Biochemist: The target is the divalent-cation tolerance protein CutA, from Acidobacteriota.

Target sequence: MNEPAERRNNSILIVFTTTPNLEEGERLAGRIVAERLAACVQILPRMRSVYFWKGEVVSEAEHLLLIKTSEEKYEALERFLVSNHSYEVPEIVAVSADKVSEGYAKWLSEYV

Starting minibinder sequence: QSAEERRQDELLAEMRRILAEGGGSPEAKAAVREVMREYVRRYIPKTPEEKRLLRRFSRAYNELLQ

A model of the two together, with the target as the first chain:
């Protein structure tokens, strides 16, 4: 039996977004979990993001959010982020979890 | 200057006072973080201009906590 194929149908996504400070990260994370848009949101420590902006390389302090959710919740999560993010064009990037432990996958499905 | 920008300026002034009185202590920084936490809980910018204002406020806030 191919476990990865079954998990892809209810597949778990790791969704990345960033916030300009911890407090906005906490606000988004709290809302996301409370509204069952994700089972878990991890807010990483302050990091430096380096990117092009208007023809120049800029550097800014940010926090990365790792959002653990299901394929079914992705569209609602994306709409929430677009509507509630402080950035006009927020980073919202999802990757499929190719392998997920059985216990974690079961836990996640109970809370989304 | 919009009403929201004035409010942000007042909050930055309050944050500076807290840090000055507390000598940059962890306790003073925690109090400043609480001011910001309460603000972002109540205020979600909707328009591009409101988002730009919050971004500027966030940068000033980050500078204070460096």

Structural biologist: Every structure and binding outcome here comes from computation, not experiment.

Biochemist: Can the binder mutation P48I be regarded as beneficial for engaging the target?

Structural biologist: No, it is predicted to be detrimental. The binder's P48, in helix 3, rests against target E88, and with isoleucine the binder has no reliable placement. Proline may help by restraining the backbone where the helix begins. The starting design remains the running best.

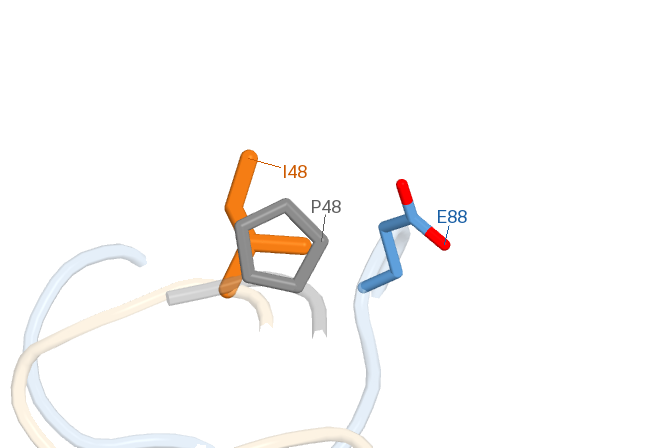
P48I near target E88, with the old side chain in gray, the new one in orange and the target in blue. In every panel, a dashed line is a polar contact in that particular model; a bond that most other predictions lack is treated as absent in the text.

Biochemist: What does K51Y/R55W do to affinity?

Structural biologist: It sharply reduces predicted affinity. In helix 3, binder K51 lies against target S86 and E88, while binder R55 hydrogen-bonds to target Y51 and leans on Y87. The mutant's contacts are uncertain. Trading flexible cations for bulky aromatics may suit this acidic region poorly, though neither mutation can be blamed separately.

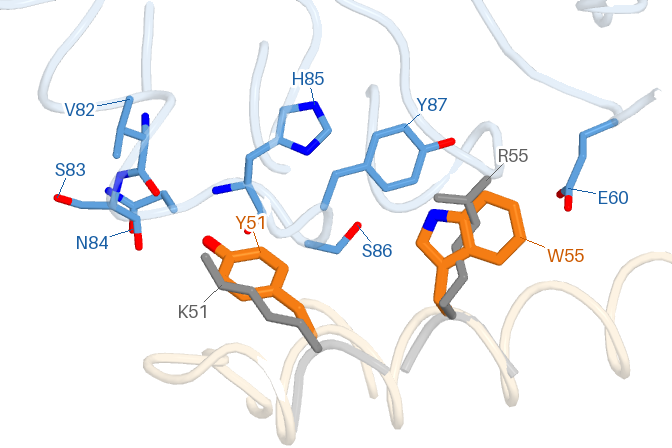
K51Y/R55W overlaid on the earlier pose, with target residues including E60, S86 and Y87.

Biochemist: Is the M36L mutant a better binder than the running best?

Structural biologist: No, it is predicted to be far poorer. M36, in the binder's helix 2, sits against target E23. Leucine is also hydrophobic, yet no convincing complex emerges. Perhaps its branched shape cannot follow the surface as flexible methionine does.

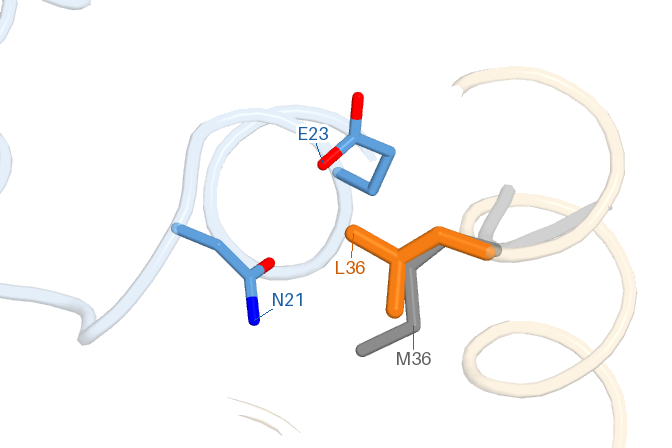
M36L superimposed on the earlier pose, beside target N21 and E23.

Biochemist: Assume R37Q/S58P is introduced. Is binding predicted to drop?

Structural biologist: Yes, it is predicted to drop steeply. Binder R37, in helix 2, contacts target E23 and forms a salt bridge with E26. Binder S58, in helix 3, meets target P20 and hydrogen-bonds to N21. The new arrangement is unresolved, but glutamine lacks the charge, and proline removes the hydroxyl and can distort a helix. Either could contribute.

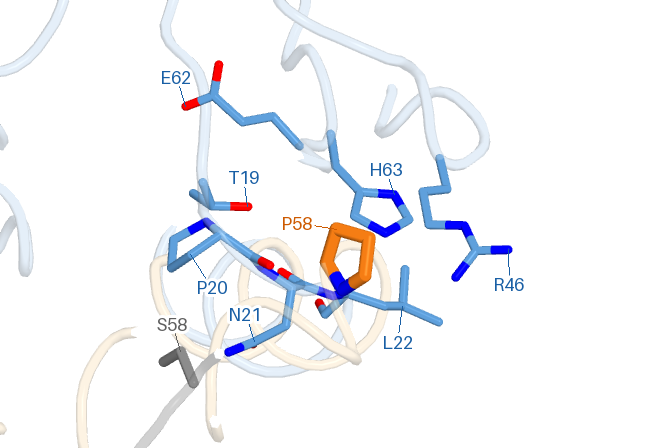
S58P laid onto the earlier pose, with target residues including P20, N21 and L22.

Biochemist: Is R37P/V40A beneficial for engagement?

Structural biologist: No, it is predicted to be highly detrimental. Binder V40, in helix 2, nestles among target E23, E24 and R27, with a backbone hydrogen bond to R27. Alanine would fill less of that space, while proline would forfeit R37's salt bridge and strain the helix. That is inference, since the mutant cannot be placed with confidence.

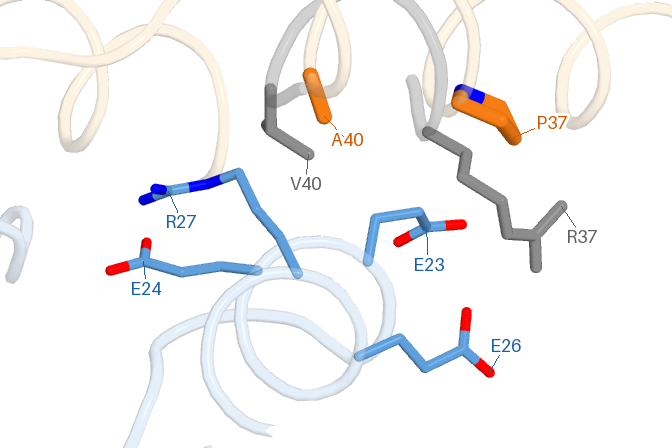
R37P/V40A with target E23, E24, E26 and R27.

Biochemist: How does P48R affect affinity?

Structural biologist: It lowers predicted affinity. Arginine might seem a natural partner for target E88, which the proline touches, but no dependable pairing appears. As with isoleucine, losing proline's rigidity may be the cost in this design.

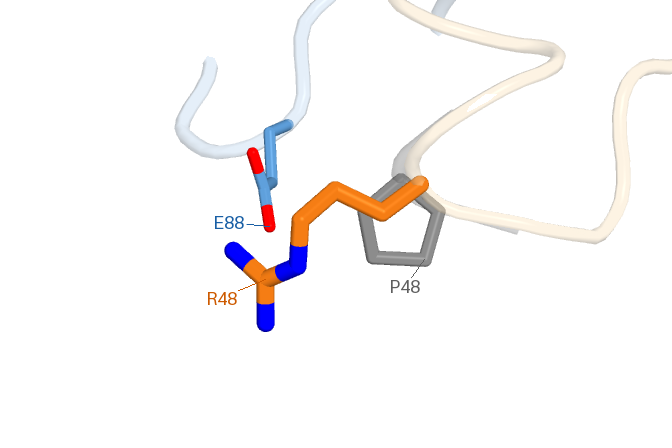
P48R overlaid on the earlier pose, next to target E88.

Biochemist: Does the R55I version bind better than the running best?

Structural biologist: No, its computed binding is much poorer. Isoleucine cannot reproduce the arginine's hydrogen bond to target Y51 and may be too short to reach Y87. The new geometry is uncertain, but the result suggests a need for length and polarity here.

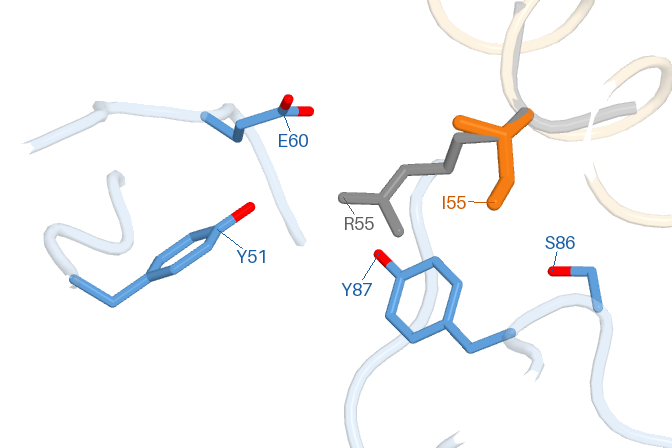
R55I on the earlier pose, with target Y51, E60, S86 and Y87.

Biochemist: Suppose the binder carries M36E. Is binding expected to fall?

Structural biologist: Yes, it is expected to fall a long way. Glutamate would put a negative charge where methionine meets target E23, and no trustworthy pose results. Repulsion is plausible, although leucine's loss suggests that methionine's shape matters too.

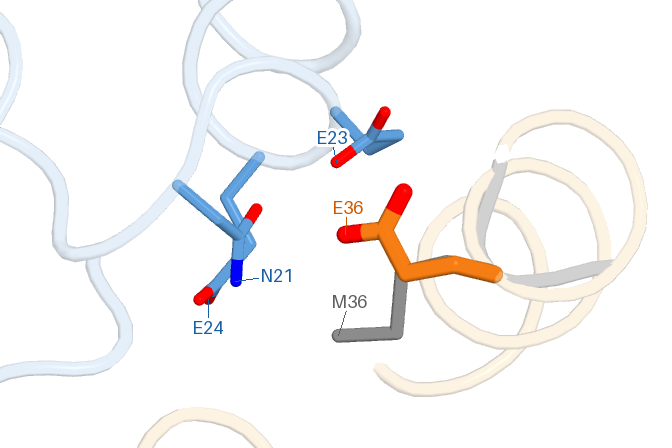
M36E superimposed on the earlier pose, near target N21, E23 and E24.

Biochemist: Can Y61A be considered beneficial?

Structural biologist: No, it is predicted to be very harmful. Binder Y61, in helix 3, lies across target N21 and E23 and hydrogen-bonds to E23. Alanine has neither ring nor hydroxyl, which probably explains why the interface is no longer well defined.

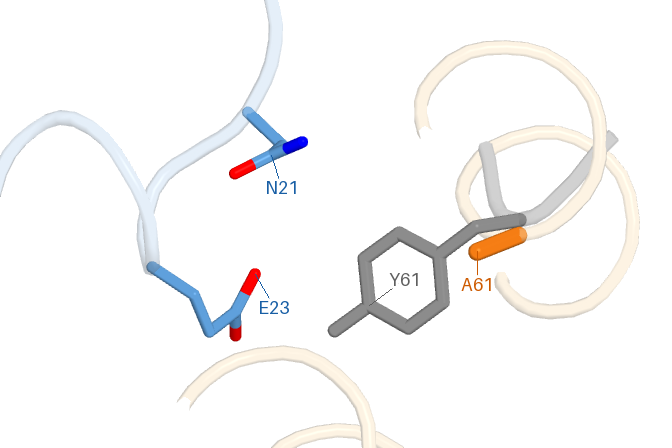
Y61A laid onto the earlier pose, with target N21 and E23.

Biochemist: What happens to affinity with R33Q?

Structural biologist: Predicted affinity goes down. R33, in the binder's helix 2, makes a salt bridge with target E23. Where glutamine would sit is unclear, but a neutral amide cannot supply that ionic attraction.

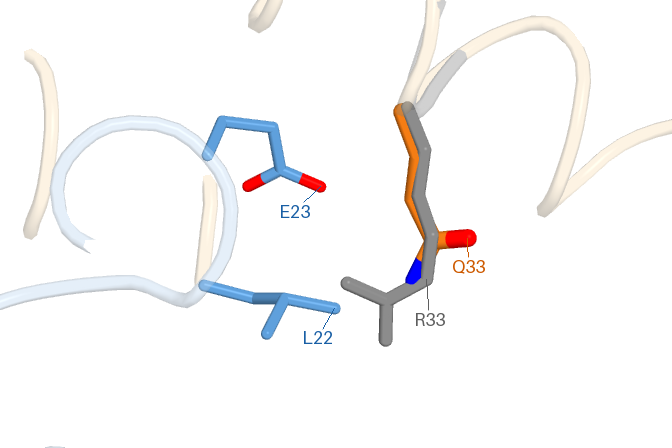
R33Q overlaid on the earlier pose, beside target L22 and E23.

Biochemist: Is R37Y/S58V a better binder than the running best?

Structural biologist: No, it is modelled as far poorer. Tyrosine gives up the salt bridge to target E26, and valine lacks serine's hydroxyl for bonding to target N21. The complex is uncertain, and the two effects cannot be separated.

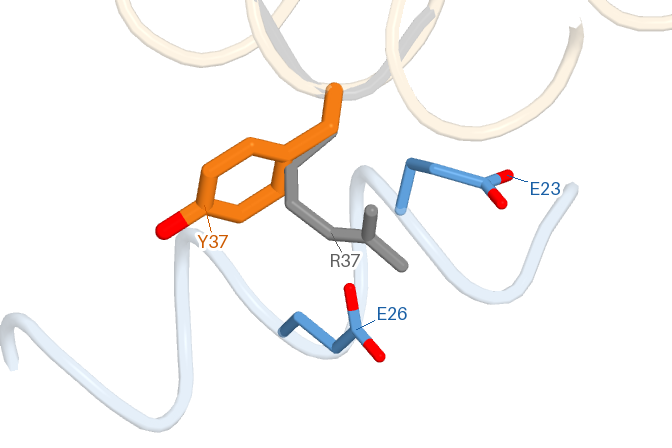
R37Y on the earlier pose, with target E23 and E26.

Biochemist: Assume P48E/K51R is introduced. Does predicted binding drop?

Structural biologist: Yes, predicted binding drops greatly. Both original binder residues touch target E88, and K51 also meets target S86. Glutamate could repel E88, while arginine keeps lysine's charge but has a broader tip. Without a credible pose, the cause stays open.

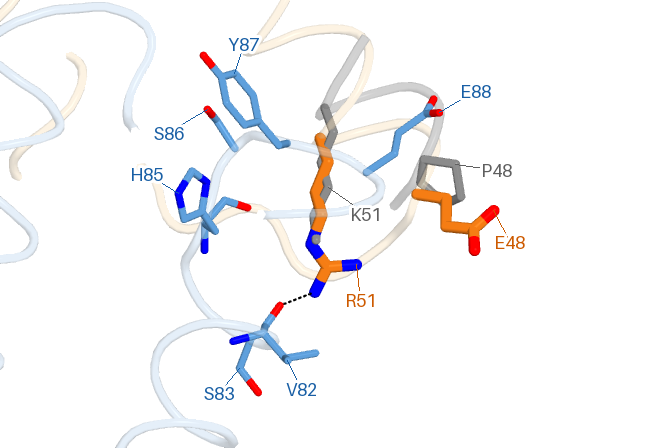
P48E/K51R with target residues including S86, Y87 and E88.

Biochemist: Does K51E benefit engagement of the target?

Structural biologist: No, it is predicted to be strongly detrimental. It reverses the charge of the lysine lying against target S86 and E88. The new contacts cannot be assigned, but repulsion from E88 is a reasonable inference.

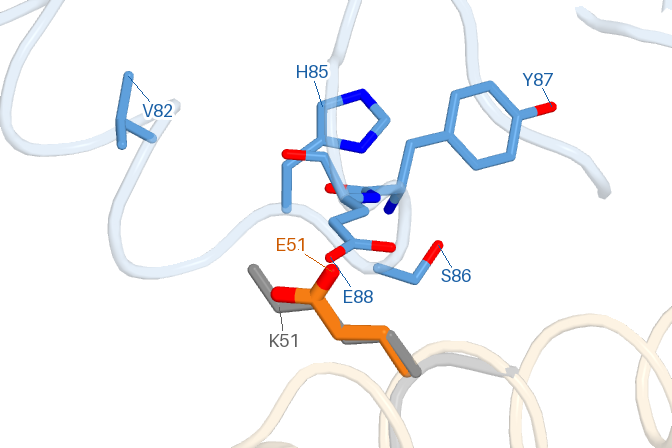
K51E superimposed on the earlier pose, with target residues including S86, Y87 and E88.

Biochemist: What does K46Q/R55D do to affinity?

Structural biologist: It greatly reduces modelled affinity. K46, in a binder loop, only grazes target S83 and N84, whereas binder R55 engages target Y51 and Y87. The mutant's placement is doubtful. A loss from short, acidic aspartate would agree with R55I, but K46Q may contribute.

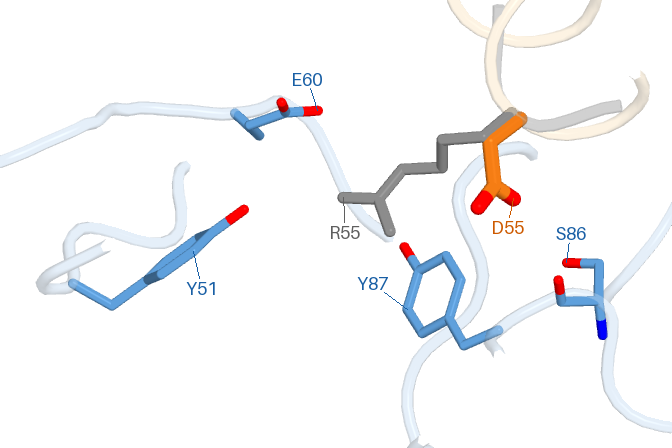
R55D overlaid on the earlier pose, with target Y51, E60, S86 and Y87.

Biochemist: Is R37P alone better than the running best?

Structural biologist: No, it is a poorer binder in the prediction. The arginine that meets target E23 and E26 is gone, proline may disturb helix 2, and no clear binding mode remains. The loss is smaller than with R37P/V40A, suggesting that V40 contributes as well.

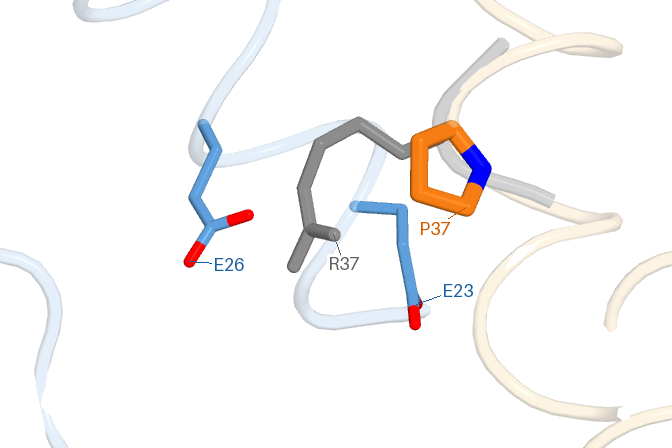
R37P with target E23 and E26.

Biochemist: Suppose L54E goes into the starting design, still the running best. Is binding predicted to drop?

Structural biologist: No, it is predicted to rise substantially, and this mutant becomes the running best. Binder L54, in helix 3, presses against target E24 and S86, while glutamate only brushes S86. Removing a purely hydrophobic group from a polar patch may help, but the contacts do not really explain so large a gain.

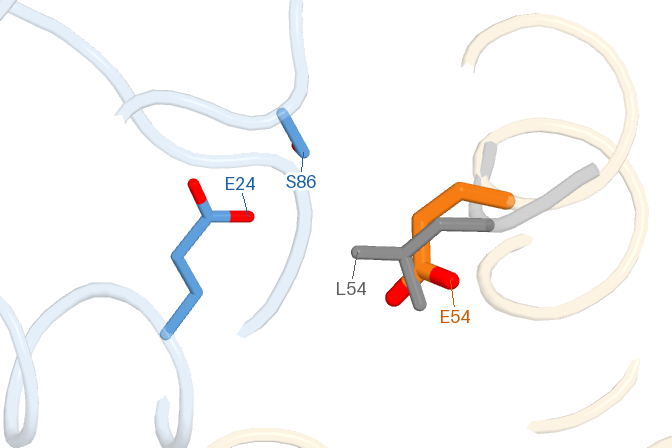
L54E with target E24 and S86.

Biochemist: With L54E carried forward, can R33T be regarded as beneficial?

Structural biologist: No, it is predicted to be detrimental. Arginine's salt bridge to target E23 gives way to a glancing contact from threonine. Together with R33Q, this points to a need for positive charge and reach. The running best keeps R33.

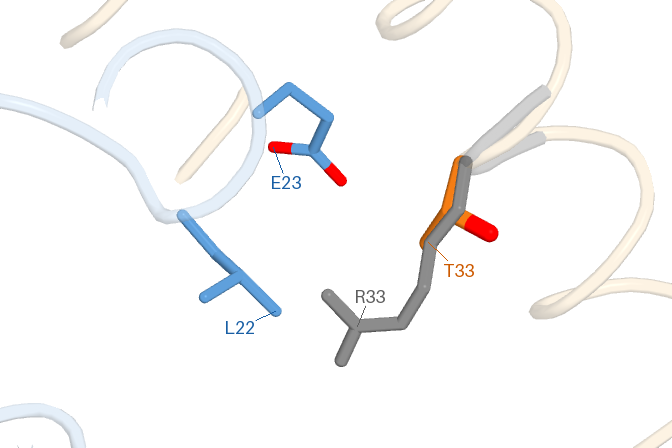
R33T with target L22 and E23.

Biochemist: What does P48I/E54Y do to the running best's affinity?

Structural biologist: It raises predicted affinity, so both mutations are kept. Binder I48 rests on target E88, as proline does. Binder Y54 replaces glutamate's faint contact by settling against target S86 and hydrogen-bonding to N21 and E24. That fits a preference for a polar tip, which both glutamate and tyrosine have and leucine lacks. Still, neither mutation is isolated here, and P48I's loss on its own applies to a different background.

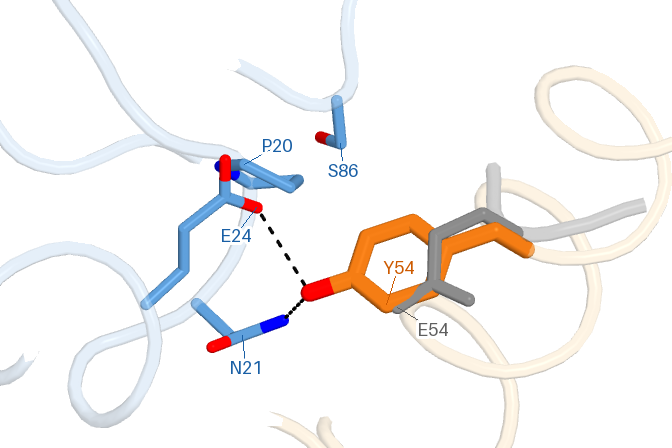
E54Y with target P20, N21, E24 and S86.

Biochemist: Which design is best overall?

Structural biologist: The starting binder with P48I/L54Y. It is predicted to bind far better than the start, and its interface is modelled with confidence.

Final sequence: QSAEERRQDELLAEMRRILAEGGGSPEAKAAVREVMREYVRRYIPKTIEEKRLYRRFSRAYNELLQ

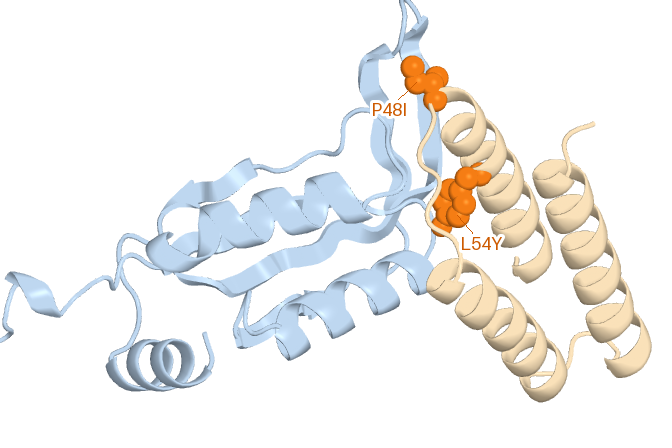
The whole final complex, with the target in pale blue, the binder in pale orange and the P48I/L54Y side chains as orange spheres.

Biochemist: So what does this target want from a binder?

Structural biologist: The predictions favor long, positive side chains facing its glutamates. In the final model, binder R33 forms salt bridges with target E23 and E26, binder R37 with target E26, and binder R55 and R59 with target E60. R55 also keeps its hydrogen bond to target Y51, and binder K51 lies along target S86 to E88, bonding to the backbone of Y87.

They also favor hydrogen-bonding groups around target P20 to E24, supplied by binder Y54, S58, Y61 and N62, with flexible M36 and compact V40 fitting against target E23. Binder position 54 does better with a polar tip than with leucine, while isoleucine at 48 is supported only alongside Y54.

On the binder, the predictions argue against acids at 36 or 51, leucine at 36, shorter neutral residues at 33 or 55, proline at 37, and removing the tyrosine at 61.